The binder covers a mostly stranded face of its target, where one arginine lies among hydrophobic neighbours and acidic residues are spread across the surface nearby. The target is a tail protein known from metagenomes, possibly a single domain of it. Everything below, structures and outcomes alike, is computed, and nothing has been measured.

Target sequence: MPIQDAPDGTLWTQIVDVVVDIPVPGAPAHETAVTKLARLATSSTSYGTVVSWTVTAAKIGVLRFVEMESDNYSKTRFQLTITGIVQFTDIQIESSLTLEWPDVKLAAAAVVLLEAKSSDGTAINVDGDILGKEVG

The binder is a nanobody, a single antibody domain that makes contact through three loops, CDR1, CDR2 and CDR3. Residues are numbered sequentially along each chain.

Starting binder: DVQLVESGGGLVQPGGSLRLSCAASGDISDRYSMGWYRQAPGKQRELVATIKRFGGTNYADSVKGRFTISRDNAKNTVYLQMNSLRPEDTAVYYCNALVFVTREDVEEYWGQGTLVTVSS

This is the structural model for those sequences.
């Protein structure tokens, strides 16, 4: 049961202190930064992986940013999939794009996948990153 | 090997401006990003601004609108223009570079830091 505000706002702190054998000092879960950086060089007109993040077993992922850029925006198309659900596909951007999620939680084994393709077979270079954290 | 050398730190009054420079030596042609982090005494290092290989920039919320990151690729140098400085901007500022060694692996390089003090 989540701890709720006590009427005076102080009793919850003392209750937590009294239960000393609990993992209250670990109540802020251990956090590990997630920084996935990758480059895709491709001329394929089929999507290839730029960068992906699979949330570690027994952890909760917190997604913060997905960033993408290309050396040839007119020939690059992007697709982003989170937990198997396409967020966008076949988009063209005109400059580096940063997408921000203030507090999106992801279950263990969830996948954040950024993909890119060439629109016409022209060779492209794509950089991408996924930033966040894992808690558990 | 890549080496990063910061310069431009100093003492400035609130509301003032400074421009930091970070010159890279060595081969950074495969860089993903260069940028600035800062660390105030007793605090964790935090991102200030980055600039990626193809020009994308990112800023910490606390500096948006006041700081501008830029680069001169011919000089392998990244700049941080800091305007409207506040006492809470006081920190050691570190230059950082991430350079790809494979398509998915980067090496991380840090400068030695330059101190910025904002006080009246």
């Amino acid at each position: 049961m989540p701890i709720q505000d006590a009427p005076d706002g102080t009793l919850w702190t003392q209750i937590v202190d009294v239960v000393v054998d609990i993992p209250v000092p670990g109540a802020p879960a251990h956090e590990t930064a997630v920084t996935k950086l990758a480059r895709l060089a491709t001329s394929s007109t089929s999507y290839g992986t730029v960068v992906s993040w699979t949330v570690t077993a027994a952890k909760i992922g917190v997604l913060r940013f997905v960033e993408m850029e290309s050396d040839n925006y007119s020939k690059t198309r992007f697709q982003l999939t989170i937990t198997g659900i396409v967020q966008f596909t076949d988009i063209q951007i005109e400059s580096s794009l940063t997408l921000e999620w203030p507090d999106v939680k992801l279950a263990a084994a969830a996948v954040v996948l950024l993909e890119a393709k060439s629109s016409d077979g022209t060779a492209i270079n794509v950089d991408g990153d996924i930033l966040g954290k894992e808690v558990g | 090997d890549v080496q990063l050398v910061e310069s431009g730190g100093g003492l400035v009054q609130p509301g003032g401006s400074l421009r930091l420079s970070c010159a890279a030596s060595g081969d950074i042609s495969d860089r993903y990003s260069m940028g600035w982090y800062r660390q105030a005494p007793g605090k964790q290092r935090e991102l200030v601004a980055t600039i990626k290989r193809f020009g994308g920039t990112n800023y910490a919320d606390s500096v948006k609108g006041r700081f501008t990151i830029s680069r001169d690729n011919a000089k392998n140098t990244v700049y941080l223009q800091m305007n409207s400085l506040r006492p809470e901007d006081t920190a050691v500022y570190y230059c950082n570079a991430l350079v790809f060694v494979t398509r998915e692996d980067v090496e991380e390089y840090w400068g030695q830091g330059t101190l910025v003090t904002v006080s009246s």

On the target, L37, A38 and R39 form one strand of the site, with T49 and V50 beside them. E67, E69, D71, D127 and D129 supply the acidic character. In the starting model, CDR1 brings D30 to a salt bridge with target R39, and Y32 to L37, D127 and D129. CDR2 sets K52 against E67 and lays F54 over E69, S70, D71 and N125. CDR3 places F100 on the L37–R39 strand, R103 along the backbone of R39, T49 and V50, and V106 against L37. This binder is the first template; a candidate replaces it only when predicted to bind better.

## D30V/F100Y

This candidate carries D30V in CDR1 and F100Y in CDR3. I'd call D30V/F100Y a heavy loser for binding the target, as predicted. The template's D30 pairs with target R39, while F100 covers L37, A38 and R39. No reliable model of the new complex emerges. Valine cannot replace the lost charge, a likely part of the problem, but the pair leaves each swap's share unknown. The template stays.

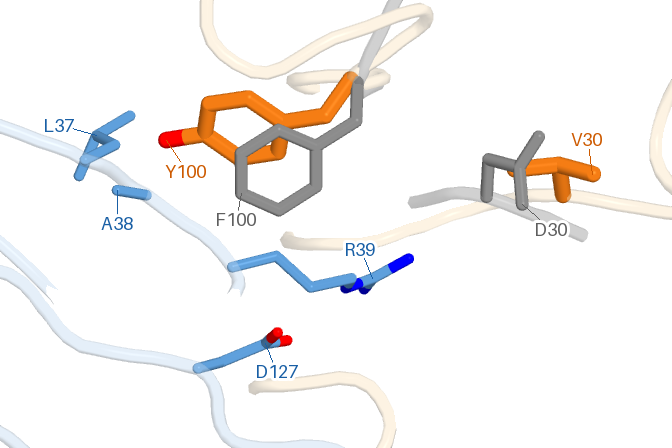
Binder swaps D30V and F100Y near target L37, A38, R39 and D127, with old side chains gray, new ones orange and target residues blue. Here and below, any dashes link polar atoms that lie close in one sampled model; the text follows the consensus of the predictions, so the two can differ.

## Y32K/F54K

Here two aromatics become lysines: Y32K in CDR1 and F54K in CDR2. It seems that Y32K/F54K, when placed in the template, is strongly unfavorable to predicted binding. Y32 lies against L37, D127 and D129 and hydrogen-bonds to D129; F54 spreads over E69, S70, D71 and N125. Lysine could meet the acids, but it offers no aromatic face, which may be the larger loss. The modelled pose is unreliable, and the template is kept.

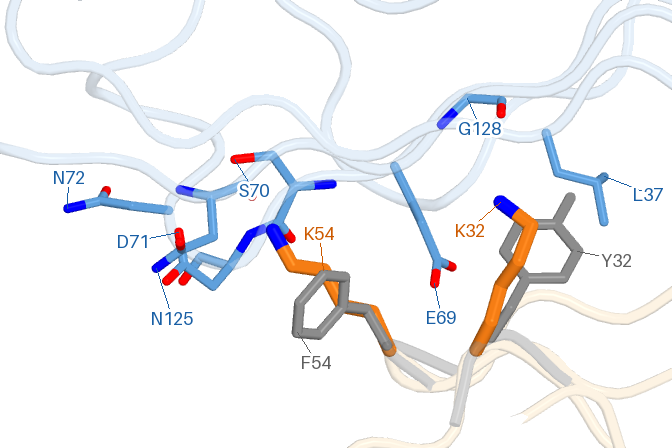
Binder swaps Y32K and F54K, shown with target L37, E69, S70, D71, N72, N125 and G128.

## K52R/E104T

The next pair is K52R in CDR2 and E104T in CDR3. In the K52R/E104T variant, predicted recognition of the target is essentially intact. R52 keeps the salt bridge with target E67 and also rests against it, so the preserved positive charge probably explains the tolerance. Residue 104 only grazes L37 and A38, before and after. The pose shifts a little, bringing F54 to D127. With no clear gain, neither swap is carried forward.

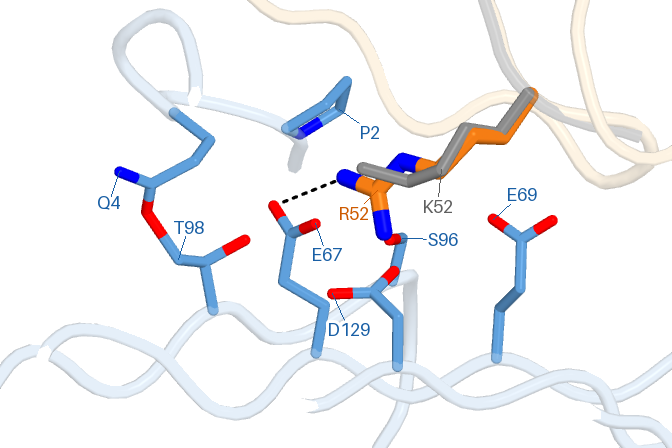
Binder swap K52R facing target E67, E69 and D129, with P2, Q4, S96 and T98 nearby.

## F100P

A single swap, F100P, changes the CDR3 aromatic. With F100P, the binder likely ranks far below the template as a binder. F100 normally covers target L37, A38 and R39, and the model cannot place its replacement with confidence. Proline is smaller, has no aromatic ring and stiffens the loop, any of which could undo this contact. Because the swap stands alone, the predicted loss belongs to it. The template is unchanged.

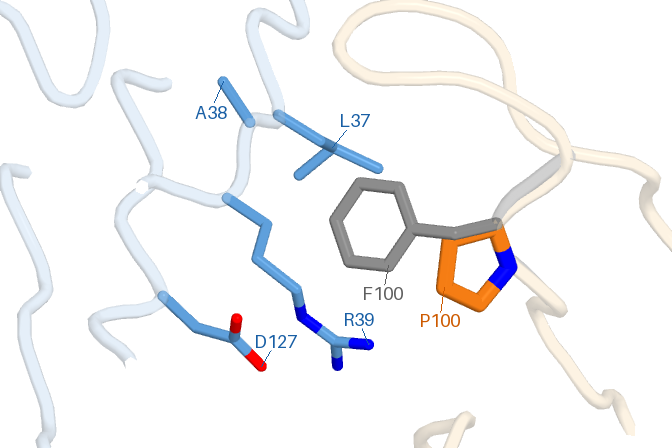
Binder swap F100P beside target L37, A38, R39 and D127.

## K52E/N58I

Both swaps fall in CDR2: K52E and N58I. Predicted binding of the target by this binder deteriorates sharply after K52E/N58I. K52 forms a salt bridge with target E67, which N58 merely brushes. Glutamate would set negative charge against negative charge, a plausible reason for the fall, though N58I may contribute. The new contacts cannot be modelled reliably, and the template remains.

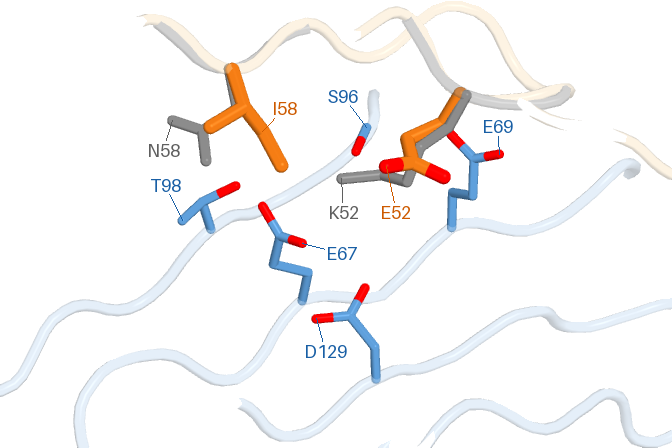
Binder swaps K52E and N58I near target E67, E69, S96, T98 and D129.

## D30R/K52P

This candidate joins D30R in CDR1 to K52P in CDR2. I'd call D30R/K52P a severe loser for binding the target, on the computed ranking. The template has a salt bridge at each position, D30 with target R39 and K52 with E67. Arginine would face another arginine, and proline has no charge to offer E67, so both pairings are probably lost. The model gives no dependable pose and cannot divide the blame. The template holds.

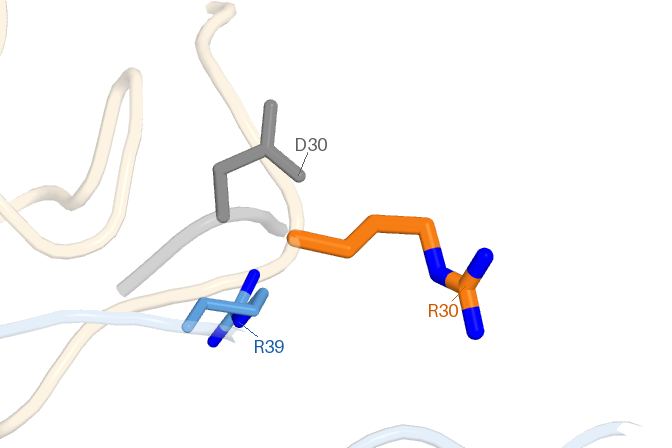
Binder swap D30R opposite target R39.

## F54N/N58H

CDR2 changes twice again, with F54N and N58H. It seems that F54N/N58H, when placed in the template, is highly unfavorable to predicted binding. F54 covers target E69, S70, D71 and N125, and its backbone hydrogen-bonds to E69. Asparagine is smaller and not aromatic, so it probably leaves much of that surface uncovered. N58 has only a glancing contact with E67, but its swap cannot be cleared. The pose is uncertain, and the template stands.

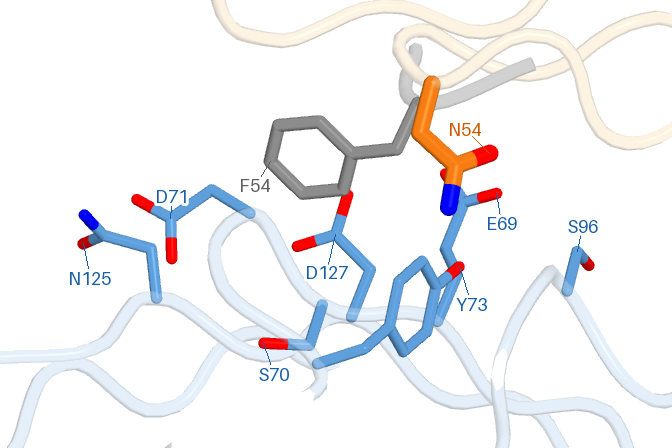
Binder swap F54N near target E69, S70, D71, Y73, S96, N125 and D127.

## D30G

D30G changes one CDR1 residue. In the D30G variant, predicted recognition of the target is plainly poorer. The salt bridge to target R39 disappears, leaving G30 with a marginal contact there. The pose shifts: K52 gains a salt bridge with D129, while Y32 no longer lies against D129. The new bridge evidently does not make up for the loss, and the missing negative charge at position 30 is the likely reason. The template keeps D30.

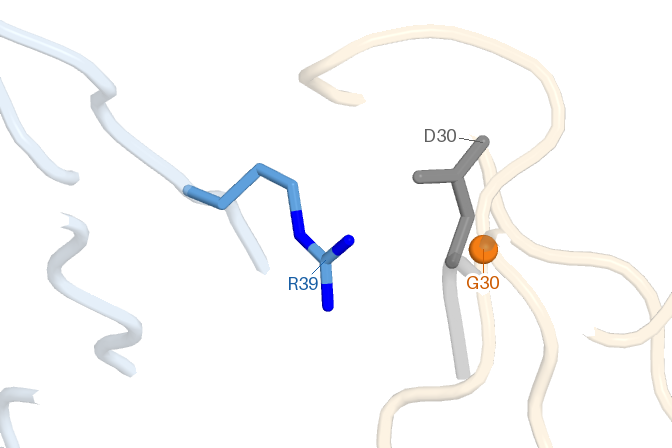
Binder swap D30G opposite target R39.

## R103Q/E104F

Two neighbours in CDR3 change together: R103Q and E104F. With R103Q/E104F, the binder likely ranks far below the template as a binder. The side chain of R103 hydrogen-bonds to the backbone of target R39, T49 and V50, while its own backbone pairs with that of R39. Glutamine is shorter and uncharged and probably cannot span the same contacts. E104F may also matter, since it puts a bulky ring near L37 and A38. No trustworthy pose results, and the template remains.

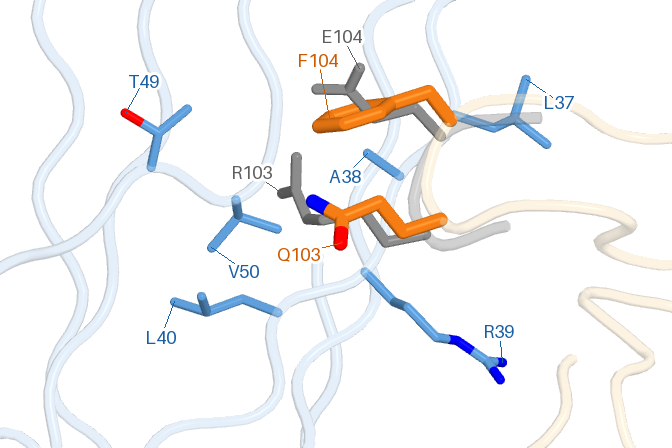
Binder swaps R103Q and E104F along target L37, A38, R39, L40, T49 and V50.

## R103W

Now R103W is placed alone in CDR3. Predicted binding of the target by this binder deteriorates greatly after R103W. Tryptophan has plenty of surface, but it lacks arginine's charge and its capacity for several hydrogen bonds to the backbone of target R39, T49 and V50. That loss is the likeliest explanation, though the new pose is too uncertain to show it. R103 stays in the template.

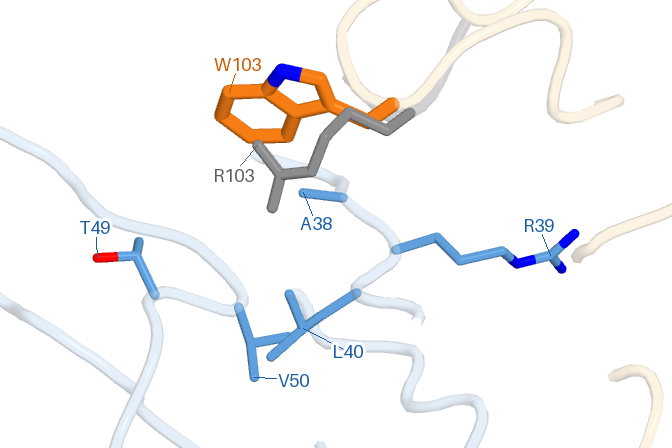
Binder swap R103W near target A38, R39, L40, T49 and V50.

## R53Q

R53Q is a single swap in CDR2. I'd call R53Q a winner for binding the target, according to the prediction. R53 holds its positive charge close to target R39, so removing a repulsion is the probable benefit. Q53 touches R39, E69 and D127 only lightly, and the backbone hydrogen bond to E69 is lost. In the shifted pose, K52 also bridges to D129 and F54 reaches R39 and D127, although Y32 gives up its packing against D129. R53Q is carried forward in a new template.

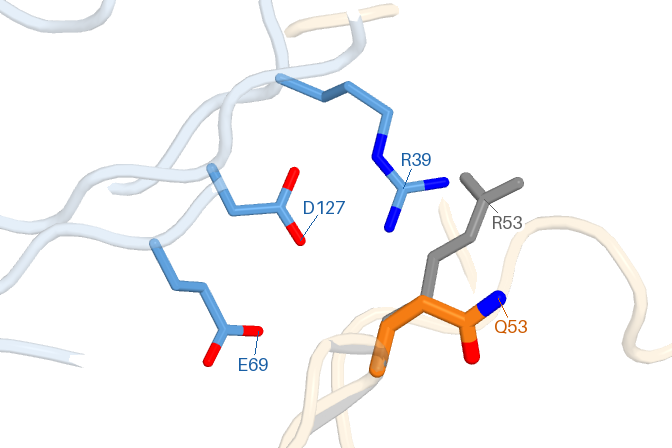
Binder swap R53Q near target R39, E69 and D127.

## Y32H

On the new template, Y32H changes one CDR1 aromatic. It seems that Y32H, when placed in this template, is very unfavorable to predicted binding. Y32 rests against target L37 and D127 and hydrogen-bonds to D129. Histidine is smaller but still aromatic and able to hydrogen-bond, so these contacts do not explain so large a fall. The modelled pose is unreliable. Y32 is retained.

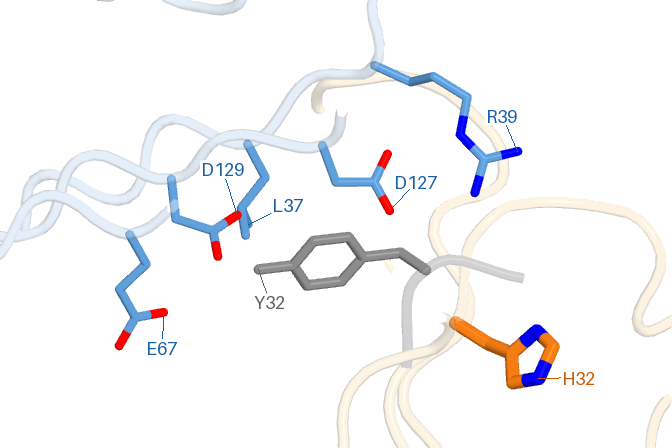
Binder swap Y32H among target L37, R39, E67, D127 and D129.

## F54Y/D105T

This candidate combines F54Y in CDR2 with D105T in CDR3. In the F54Y/D105T variant, predicted recognition of the target is about as good as before. Y54 still covers E69, S70, D71, N125 and D127 and keeps its backbone hydrogen bond to E69, but leaves R39. Retaining an aromatic ring probably preserves most of the contact. Residue 105 has no lasting contact with the target in either version. Q53 regains a backbone hydrogen bond to E69, yet the template does not change.

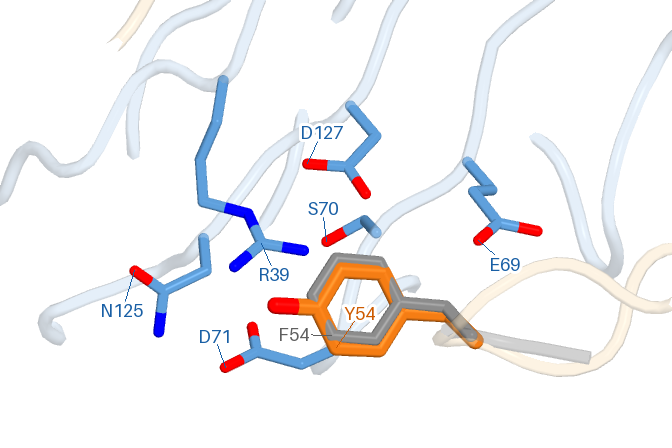
Binder swap F54Y over target R39, E69, S70, D71, N125 and D127.

## G55R/L98F

Here G55R in CDR2 accompanies L98F at the base of CDR3. With G55R/L98F, the binder likely ranks far below the template as a binder. G55 lies at the edge of target E69, and L98 makes no stable contact with the target. Arginine's charge should suit E69, so its bulk in place of glycine is the more plausible difficulty. L98F could instead disturb the loop from within. The uncertain pose cannot separate them, and neither is kept.

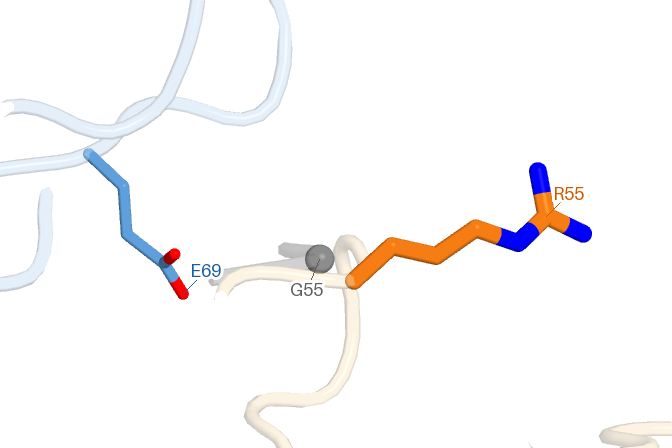
Binder swap G55R near target E69.

## G56A/R103W

G56A in CDR2 is paired with R103W, now on the template containing R53Q. Predicted binding of the target by this binder deteriorates severely after G56A/R103W. G56 offers a backbone hydrogen bond to target E69, and R103 holds the backbone of R39, T49 and V50. Tryptophan again lacks arginine's charge and hydrogen-bonding capacity, probably enough for a large loss, as when R103W was tried alone. The effect of G56A therefore stays hidden. The template is unchanged.

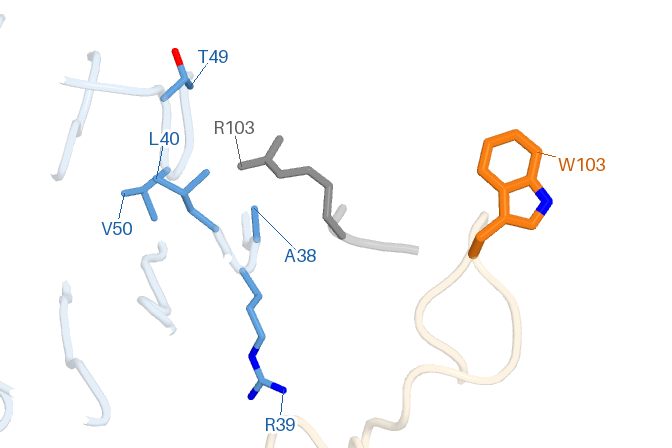
Binder swap R103W near target A38, R39, L40, T49 and V50.

## K52R/E108Q

K52R returns in CDR2, this time with E108Q in CDR3. I'd call K52R/E108Q a winner for binding the target, as computed. R52 keeps the salt bridge with target E67 and lies against it, but gives up K52's bridge to D129. Q53 gains a backbone hydrogen bond to E69, while Q108 makes only a faint contact with V16. These mixed changes do not settle why the ranking rises, or which swap deserves credit. Both enter the new template.

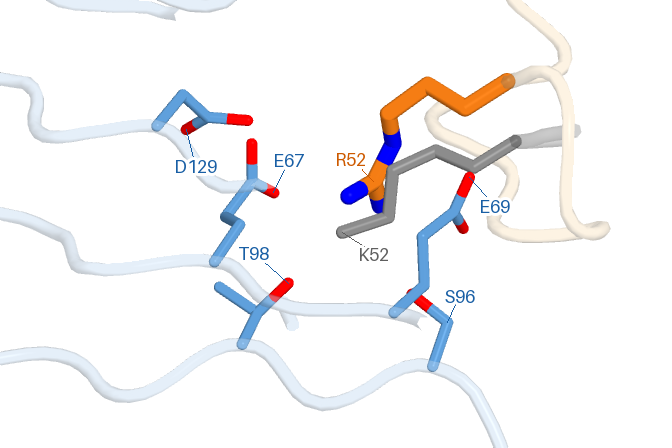
Binder swap K52R among target E67, E69, S96, T98 and D129.

## R31I/Y32H

Two neighbouring CDR1 residues change: R31I and Y32H. It seems that R31I/Y32H, when placed in the current template, is favorable to predicted binding. I31 keeps the backbone hydrogen bond to target R39 while removing a positive charge from its vicinity, a plausible source of relief. H32 still meets L37 and hydrogen-bonds to D129, though it leaves D127. R52 adds a salt bridge with E69. Y32H alone fared badly on an earlier template, so its effect appears to depend on context. Both swaps are carried forward.

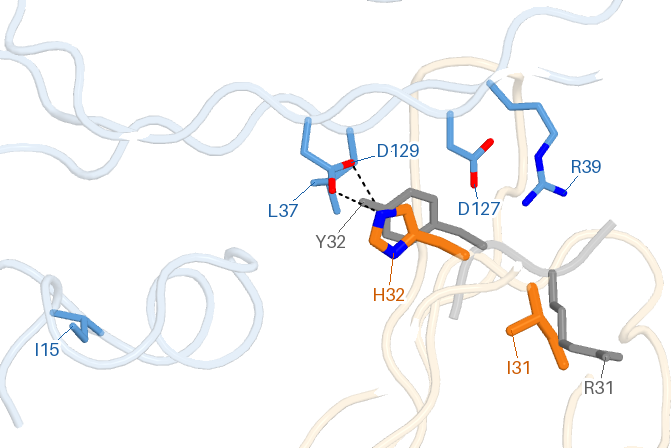
Binder swaps R31I and Y32H near target I15, L37, R39, D127 and D129.

## E104D/Q108E

This candidate makes two CDR3 swaps, E104D and Q108E. In the E104D/Q108E variant, predicted recognition of the target is practically unchanged. D104 preserves the negative charge and the slight contact with L37 and A38. Residue 108 has no lasting target contact as glutamine or glutamate. Such peripheral positions probably have little influence here, although the pair could hide small opposing effects. The template keeps E104 and Q108.

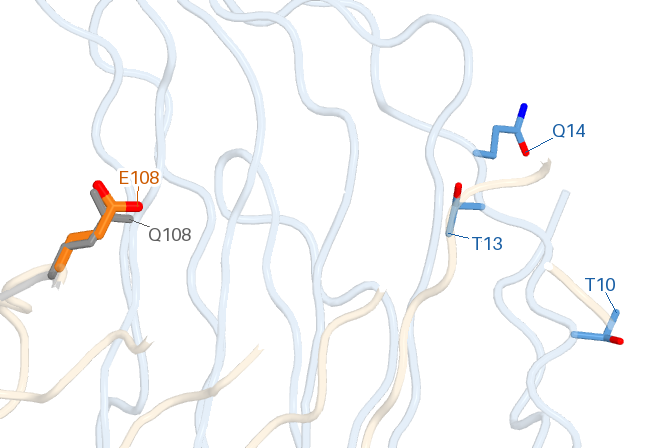
Binder swap Q108E near target T10, T13 and Q14.

## The resulting binder

The best design is the template after R31I/Y32H. It carries R31I, Y32H, K52R, R53Q and E108Q, and is predicted to bind far better than the starting binder, with a confidently modelled interface.

Final binder: DVQLVESGGGLVQPGGSLRLSCAASGDISDIHSMGWYRQAPGKQRELVATIRQFGGTNYADSVKGRFTISRDNAKNTVYLQMNSLRPEDTAVYYCNALVFVTREDVEQYWGQGTLVTVSS

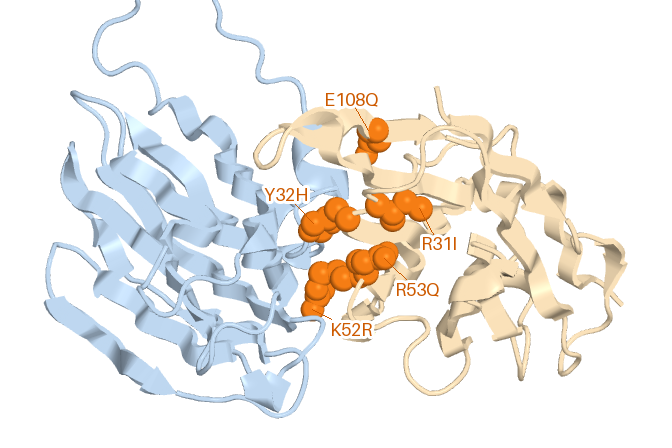
The whole final complex, with the target pale blue, the binder pale orange and the side chains that differ from the start as orange spheres.

## What this target wants from a binder

The predictions favor a binder that answers the target's charges and covers the surface between them. Target R39 wants a negative partner: D30 fills that role, and its loss is costly even in the single swap to glycine. Extra positive charge nearby is best avoided, as R53Q suggests; R31I agrees, but arrived with Y32H.

Position 52 needs a positive side chain facing E67. Lysine and arginine both serve, whereas the candidates with glutamate or proline there fall far, each alongside another swap. Position 54 favors a broad aromatic ring over E69, S70, D71 and N125. Phenylalanine and tyrosine are tolerated, while lysine and asparagine appear only in failing pairs.

In CDR3, R103 is the side chain to protect: its long, charged group holds the backbone of R39, T49 and V50, and tryptophan alone is a poor substitute. F100 should stay over L37, A38 and R39; proline fails alone, and tyrosine is tested only beside the loss of D30. Position 32 accepts tyrosine, or histidine in the right company, so it should be judged together with its neighbours.

The glycines at 55 and 56 are prudent to keep, though neither has been tested alone. Positions 104, 105 and 108 seem more forgiving of modest swaps, but a bulky ring at 104 remains a risk.